Q: The target is a DUF3892 domain-containing protein from Vibrio: MKVATCVKKDEKGNITNIGFNNNKMTVTYGVAMLMTENGETNLEISETKDGKRYLRQKGDESLSNNLDNLPICS

The starting nanobody, numbered sequentially along its chain, is: QVQLQESGGGLVQAGGSLRLSCAASGSGFRFKAFGWYRQAPGKEREFVAGIDTGGGAVYADSVKGRFTISRDNAKNTVYLQMNSLKPEDTAVYYCAVVGDNPYYDTSDNDIGYIYWGQGTQVTVSS

Predicted starting complex, target first:
């Protein structure tokens, strides 16, 4: 299982990349989505009210469970 | 409705090369990211390589330096060039895609739907 440990963001703050296992493997957001659907990551896929899918951190930590809380990949 | 068709699999001797193709089709659908996966008999499906619209590519450690992913955005087709093949590369190789649904998509930063291909067999003999 790959564990998300960091993110990269564009100038608008949108997440463009996700780093796994202490940045041993950094992938684009779309590739991370594919890996997560295949059950390979500690992330989960959720949906907006419009039905579009996005990544978030798994857990019962409902108060603050999103990728923006991860440090920036170096 | 999105369809993925893998091709290019076959039987090859160790040390040989194959090139896989995956053509994505779907009326009005925009394809954002492609991935290649493989599943050997009795094993879990594993990530091989992925590529986004901007050409950013990533590889599993087991194939890094031997496999190259590329895409033709005009044809919505992804390729996997497999060099220096080993018997442990024997597997069914699956293409997968993330794409937008144009009916709902008015923004370029949303992730749409995920589709999987039917797979193509790659067999590497020693």
């Amino acid at each position: 299982m790959k564990v998300a440990t960091c993110v990269k963001k564009d100038e608008k703050g949108n997440i463009t990349n996700i780093g796994f296992n202490n940045n041993k493997m950094t992938v684009t957001y779309g590739v991370a989505m594919l890996m997560t659907e295949n059950g390979e990551t500690n992330l989960e896929i959720s949906e907006t009210k419009d039905g579009k899918r996005y990544l978030r951190q798994k857990g019962d930590e409902s108060l603050s469970n999103n990728l923006d809380n991860l440090p920036i990949c170096s | 409705q999105v369809q993925l068709q893998e091709s290019g699999g076959g039987l090859v001797q160790a040390g040989g090369s194959l090139r896989l193709s995956c053509a994505a089709s779907g009326s009005g659908f925009r394809f954002k990211a492609f991935g290649w996966y493989r599943q050997a008999p009795g094993k879990e499906r594993e990530f091989v390589a992925g590529i986004d619209t901007g050409g950013g590519a990533v590889y599993a450690d087991s194939v890094k330096g031997r496999f190259t992913i590329s895409r033709d955005n005009a044809k919505n087709t992804v390729y996997l060039q497999m060099n220096s093949l080993k018997p442990e590369d024997t597997a069914v190789y699956y293409c997968a895609v993330v794409g937008d649904n144009p009916y709902y998509d008015t923004s370029d930063n949303d992730i749409g739907y995920i589709y999987w291909g039917q797979g193509t067999q790659v067999t590497v003999s020693s």

A: All structures and binding changes here are computed predictions, and none has been confirmed by measurement.

Q: What does G35N/I51L/D110N/I114V do to the nanobody?

A: It is predicted to be damaging, leaving no reliable binding arrangement. In the starting design, G35 and I51 only graze target L34 and V31, while in CDR3, D110 rests against target K52 and I114 against the helix residues M33 and E37. Valine may be too short there, but no substitution can be singled out. The starting design remains the template.

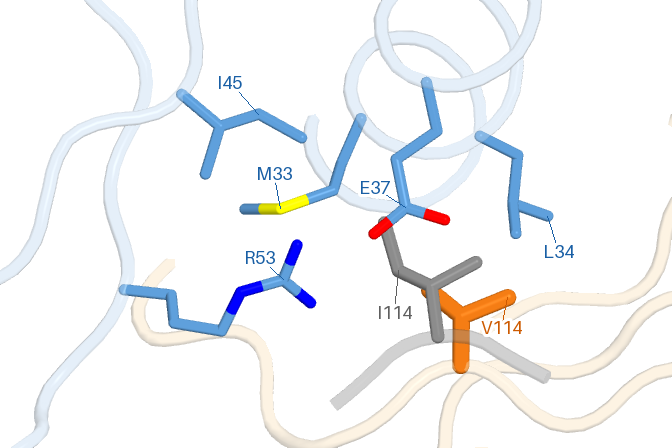
I114V is shown with target M33, L34 and E37, with the old side chain gray, the new one orange and target residues blue. Only one of the repeated predictions is pictured each time, with dashes for its possible hydrogen bonds; some don't hold up in repeat predictions, and the text doesn't count them.

Q: What about G99W alone, in CDR3?

A: This is predicted to be damaging too. G99 has no lasting contact with the target, and the tryptophan variant cannot be placed with confidence. The contacts do not explain this, though replacing flexible glycine with a bulky ring could reshape the loop.

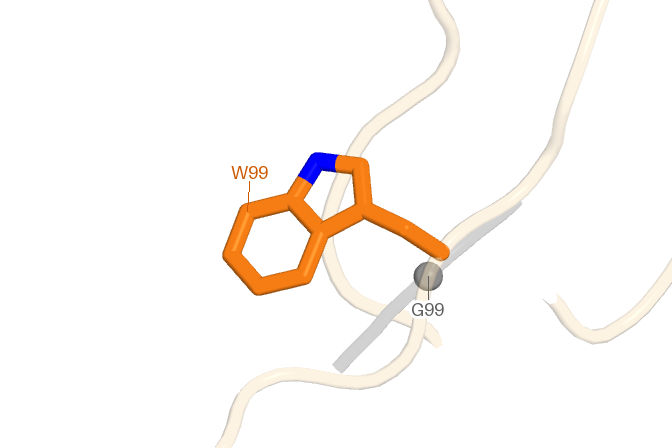
G99W is shown, with no target residue close enough to draw.

Q: How does F34I/G50S/I51V/S107G fare?

A: The variant is predicted to be damaging, and its position on the target becomes uncertain. All the original residues make only slight contact: F34 with target L34, G50 and I51 with V31, and S107 with K52. The cause may lie in the nanobody's own packing or loop shapes.

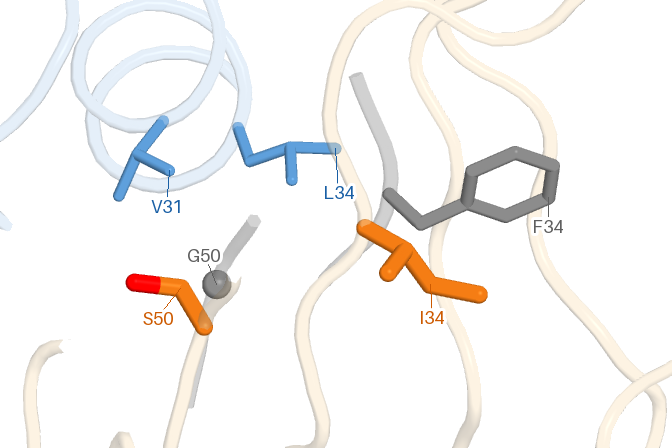
G50S and F34I are shown with target V31 and L34.

Q: And N109S, in CDR3?

A: It is predicted to be tolerated, with little change. Serine, like asparagine, just brushes target N14, so this peripheral site seems to accept either small polar side chain. Binder D110 gains contact with target Y29, and I111 with Y54, without a clear benefit. The template stays the same.

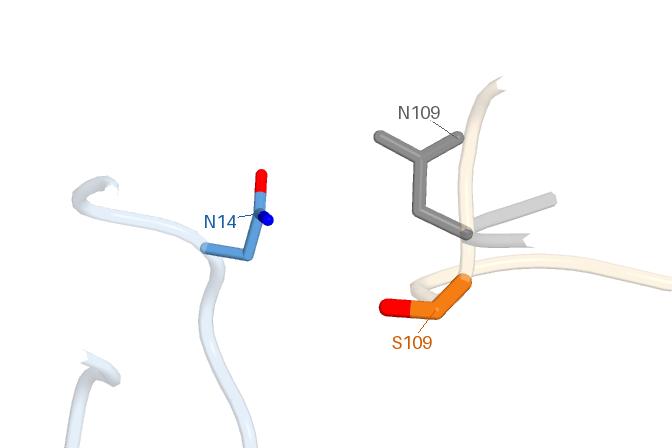
N109S is shown with target N14.

Q: What follows from D52L/V97I/S107L/D110E?

A: Together they are predicted to be damaging, and no convincing complex emerges. In the template, D52 of CDR2 lies against target T28 and D110 against K52, while V97 and S107 skim L34 and K52. Leucine may suit the polar T28 less well than aspartate does, but that substitution is not isolated.

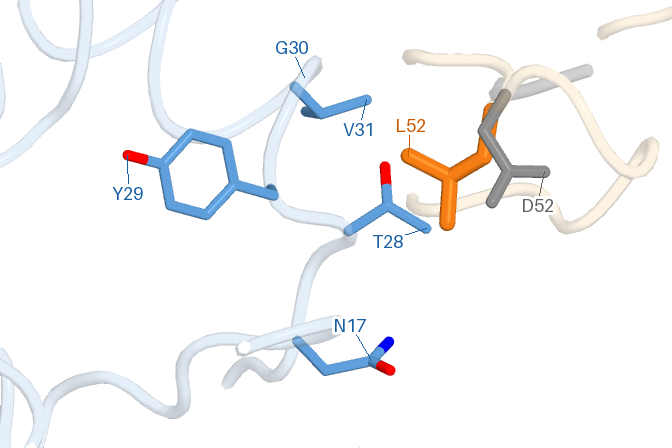
D52L is shown near target T28, Y29, G30 and V31, with the variant laid onto the earlier design's pose.

Q: What happens with D110W by itself?

A: The swap is predicted to be tolerated. Tryptophan gives up the aspartate's contact with target K52 and finds no stable replacement, while framework R45 and W116 gain contacts with target N38 and E37. An acidic residue near that lysine therefore appears dispensable. The substitution is not carried forward.

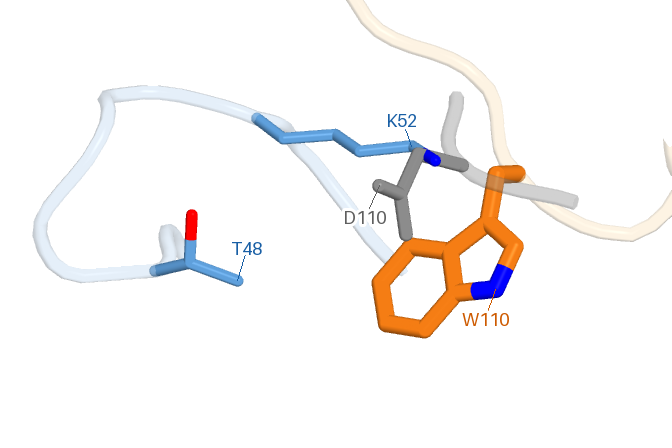
D110W is shown with target T48 and K52.

Q: How about Y59P/Y104W/D110A/I114V?

A: This combination is predicted to be damaging, with no dependable binding mode. Binder Y59 has no regular target contact and Y104 hardly reaches target D50, whereas D110 meets K52 and I114 meets M33 and E37. I114V again appears in a damaging set, but proline could also distort the backbone at 59.

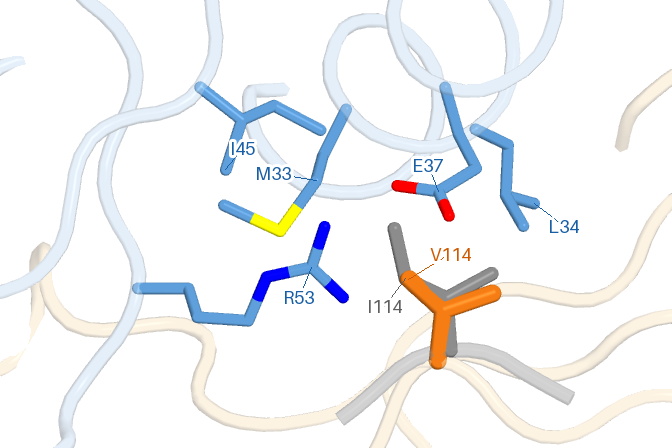
I114V is shown with target M33, L34, E37, I45 and R53.

Q: What does I114D do on its own?

A: Aspartate here is predicted to be damaging. Isoleucine lies against target M33 and E37, and without it no trustworthy complex forms. A negative charge beside a methionine and a glutamate would plausibly cost hydrophobic contact and add repulsion.

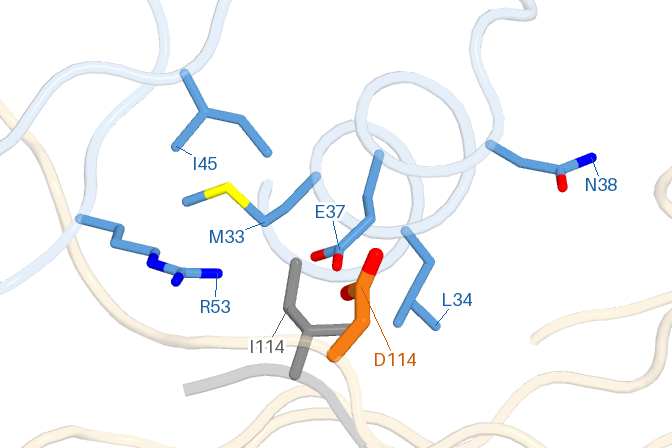
I114D is shown near target M33, L34 and E37, with the variant laid onto the earlier design's pose.

Q: And D110E alone?

A: It is predicted to be tolerated and is not kept. Glutamate trades the contact with target K52 for a faint touch on R53 and Y54. Meanwhile binder Y113 settles against target G51 and K52, and W116 against E37. Position 110 looks permissive, so D110E alone is unlikely to explain the earlier damaging set that contained it.

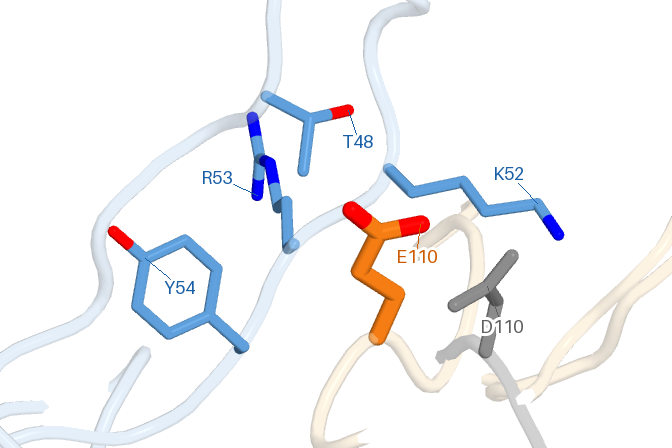
D110E is shown with target T48, K52, R53 and Y54.

Q: What is the effect of V98T/Y103F/N109S/Y113R, all in CDR3?

A: This variant is predicted to be strongly advantageous and becomes the template. The nanobody shifts on the target. V98 lay against target M33 and L34, whereas the similarly sized but more polar T98 meets G30 and L34. Y103 had no lasting contact, but F103 sits against target T48 and Y54. S109 loses the light touch on target N14, and position 113 goes from grazing G51 to grazing R53.

Elsewhere, binder N101 gains a hydrogen bond to the backbone of target I15 and a contact with Y29. Framework F47 picks up target L34, while V58 loses V27. A better-seated CDR3 may explain the gain, but no single substitution can take the credit.

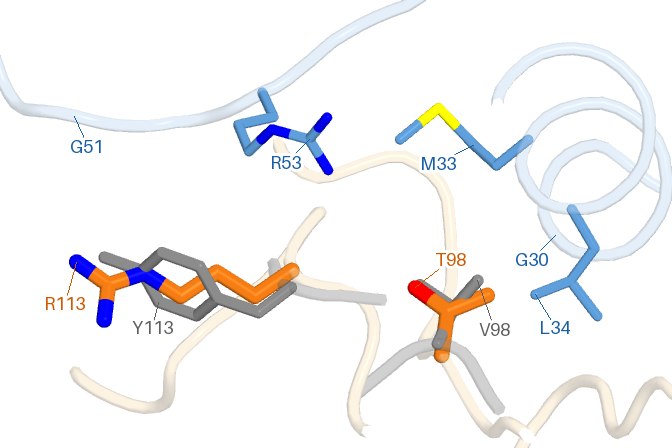
V98T and Y113R are shown with target G30, M33, L34, G51 and R53.

Q: What does G99W do on this template?

A: Here it is predicted to be advantageous, and it is carried forward. Tryptophan, like glycine, only skims target G30. Its neighbor D100, however, gains contact and a hydrogen bond with target T28, plus a backbone-to-backbone hydrogen bond with G30. Binder N101 loses its contact with target Y29, and P102 its contact and backbone hydrogen bond with K52. Since G99W was damaging in the starting design, it probably acts through loop shape, in a way that depends on the surrounding sequence.

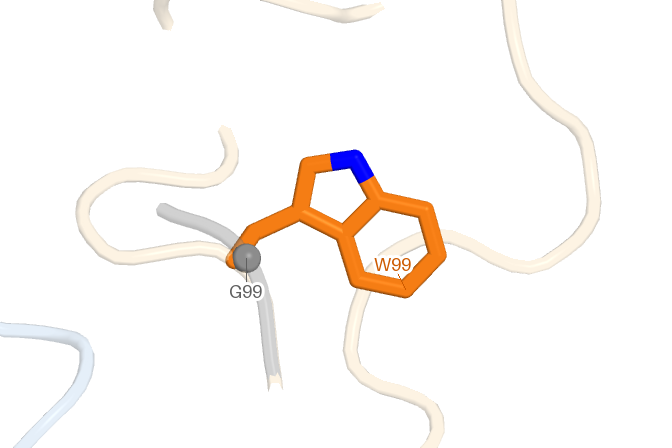
The G99W site is shown without target residues, as none lies near enough.

Q: How does I51Y/A96Y/N101V/P102Y compare?

A: It is predicted to be severely damaging, with no credible complex. In the template, N101 hydrogen-bonds to the backbone of target I15 and P102 rests on Y29, while I51 and A96 lightly touch V31 and L34. Valine has no side-chain hydrogen bonding, losing proline loosens the loop, and the tyrosines may crowd their sites. These possibilities cannot be separated.

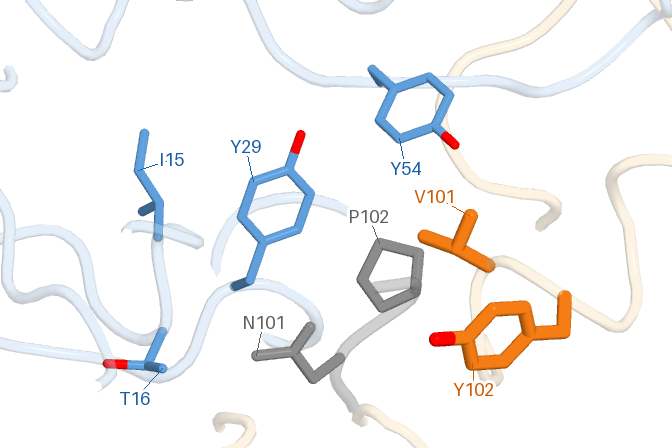
P102Y and N101V are shown near target I15, T16, Y29 and Y54, with the variant laid onto the earlier design's pose.

Q: What if F103Y restores the original tyrosine?

A: The reversal is predicted to be tolerated. In the current template, F103 contacts target N14, Y29 and Y54, and tyrosine retains only N14. Binder D100 adds a hydrogen bond to the backbone of target G30. Either ring seems adequate, which argues against Y103F alone driving the earlier gain. The template keeps phenylalanine.

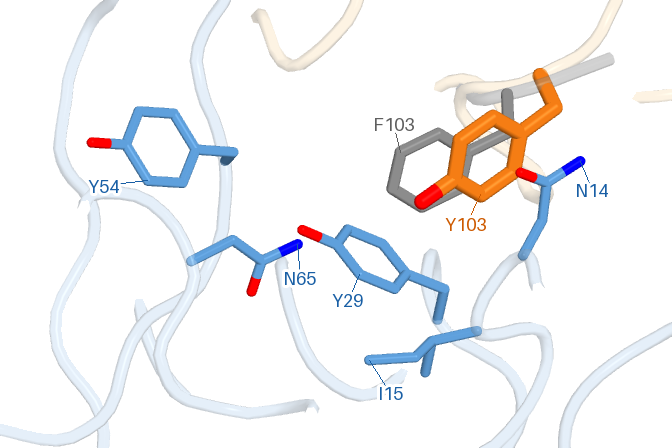
F103Y is shown with target N14, Y29 and Y54.

Q: And R30S, in CDR1?

A: It is predicted to be tolerated, making essentially no difference. Neither arginine nor serine engages the target consistently, so length and charge appear to matter little here. It is not adopted.

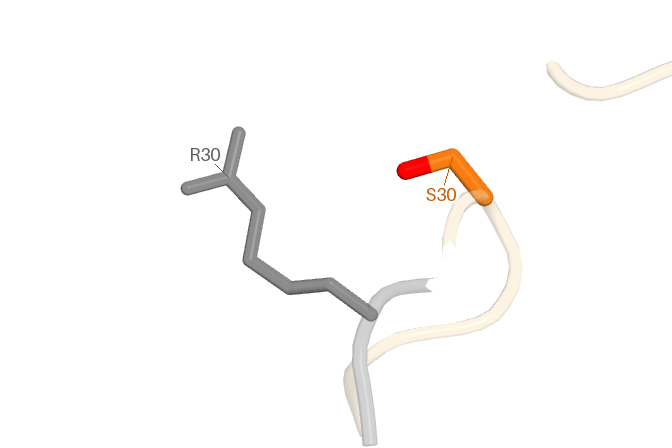
R30S is shown with the old binder laid onto the new pose and no target residue close enough to draw.

Q: What comes of A33I/D52H/D100E/P102M?

A: The set is predicted to be severely damaging, and the nanobody can no longer be placed reliably. Every position involved touches the start of the target helix or the residue before it. Binder A33 meets target G30 and V31, D52 meets T28, D100 hydrogen-bonds with T28 and G30, and P102 meets Y29. All the replacements are larger, so crowding is plausible, though the culprit is unknown.

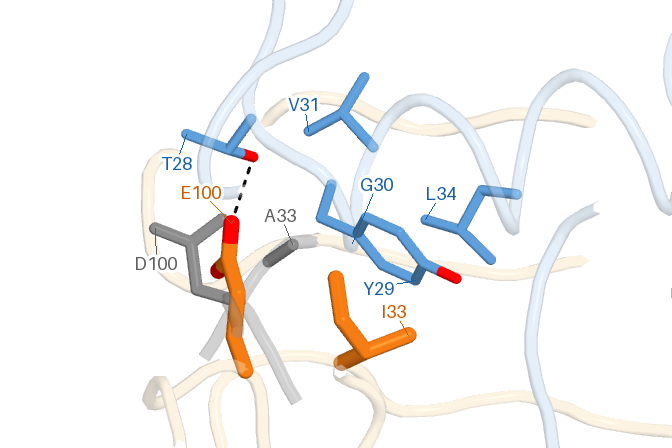
D100E and A33I are shown with target T28, Y29, G30 and V31.

Q: What does N101G do by itself?

A: Glycine is predicted to be tolerated and is not kept. The hydrogen bond to target I15 disappears, and binder P102 leaves Y29. D100 exchanges its backbone-to-backbone bond with target G30 for another hydrogen bond to that backbone and closer contact, while I114 gains target M33. These adjustments may compensate, and the I15 bond appears optional.

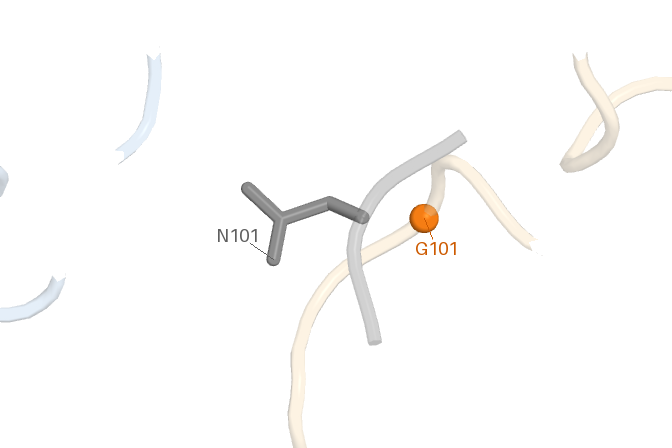
N101G is shown with the old binder laid onto the new pose and no target residue near enough to draw.

Q: How about N101G/F103Y/I111Y/R113T?

A: This group is predicted to be tolerated, leaving the template unchanged. G101 loses the bond to target I15 and only brushes Y29, while Y103 holds Y29 and Y54 but not N14. Position 111 moves its contact from target K52 to Y29 yet keeps its backbone hydrogen bond with R53, which needs no particular side chain. T113, like arginine, grazes target R53. Binder P102 shifts from target Y29 to T16, and D100 again rearranges its bond to G30.

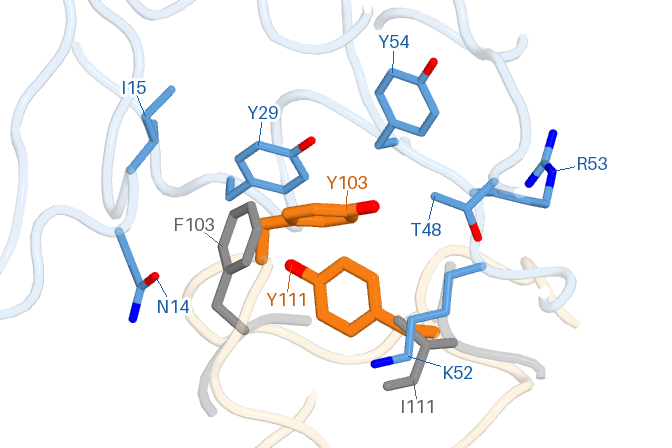
F103Y and I111Y are shown with target N14, Y29, K52, R53 and Y54.

Q: What about A96D, at the base of CDR3?

A: It is predicted to be severely damaging, with no well-defined complex. Alanine only just reaches target L34, so lost contact explains little. More likely, a larger, charged side chain fits poorly beside that leucine or disturbs the base of the loop.

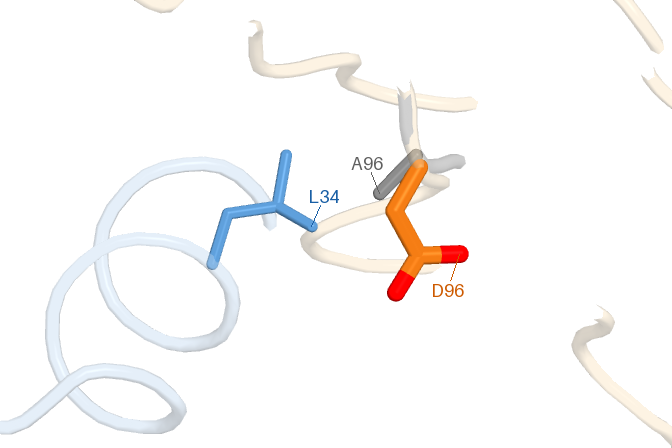
A96D is shown near target L34, with the variant laid onto the earlier design's pose.

Q: Which design comes out best overall?

A: The one carrying V98T/G99W/Y103F/N109S/Y113R. It is predicted to be far better than the start, with moderate confidence in its interface: QVQLQESGGGLVQAGGSLRLSCAASGSGFRFKAFGWYRQAPGKEREFVAGIDTGGGAVYADSVKGRFTISRDNAKNTVYLQMNSLKPEDTAVYYCAVTWDNPFYDTSDSDIGRIYWGQGTQVTVSS

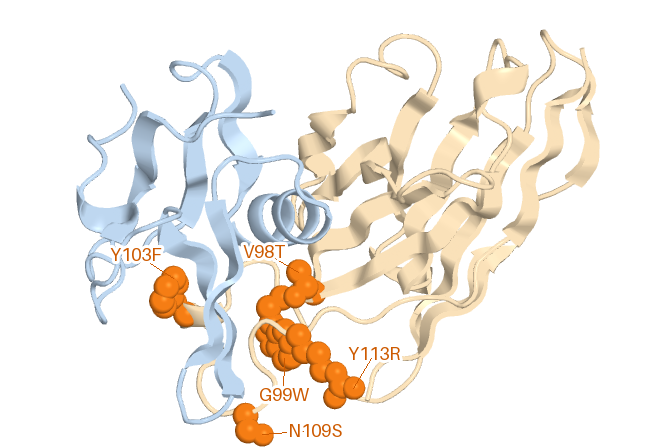
The final complex is shown with the target pale blue, the binder pale orange and side chains that differ from the start as orange spheres.

Q: What does this target want from a binder?

A: The predictions favor broad, largely hydrophobic coverage of the target helix from Y29 to N38. Binder A33 and T98 fit near target G30, the framework aromatics Y37 and F47 cover L34, and I114 and W116 lie against E37. V58 covers the target strand residues M25 and V27. Polar contacts border this patch: binder Y37 hydrogen-bonds to the backbone of target L34, R45 to N38 and D100 to T28 and G30, while D61 forms a salt bridge with K2. Many of these positions were never varied alone.

CDR3 shape also seems important. The favored loop has either phenylalanine or tyrosine at 103, near target N14, Y29 and Y54, and backbone hydrogen bonds from T106 and I111 to target K52 and R53. Tryptophan at 99 helps only in the remodeled loop. Binder positions 30, 101, 109 and 110 accept some substitutions.

The predictions argue against aspartate at 96 or 114, where small and hydrophobic side chains, respectively, are preferred. They also disfavor enlarging binder residues 33, 52, 100 and 102 together.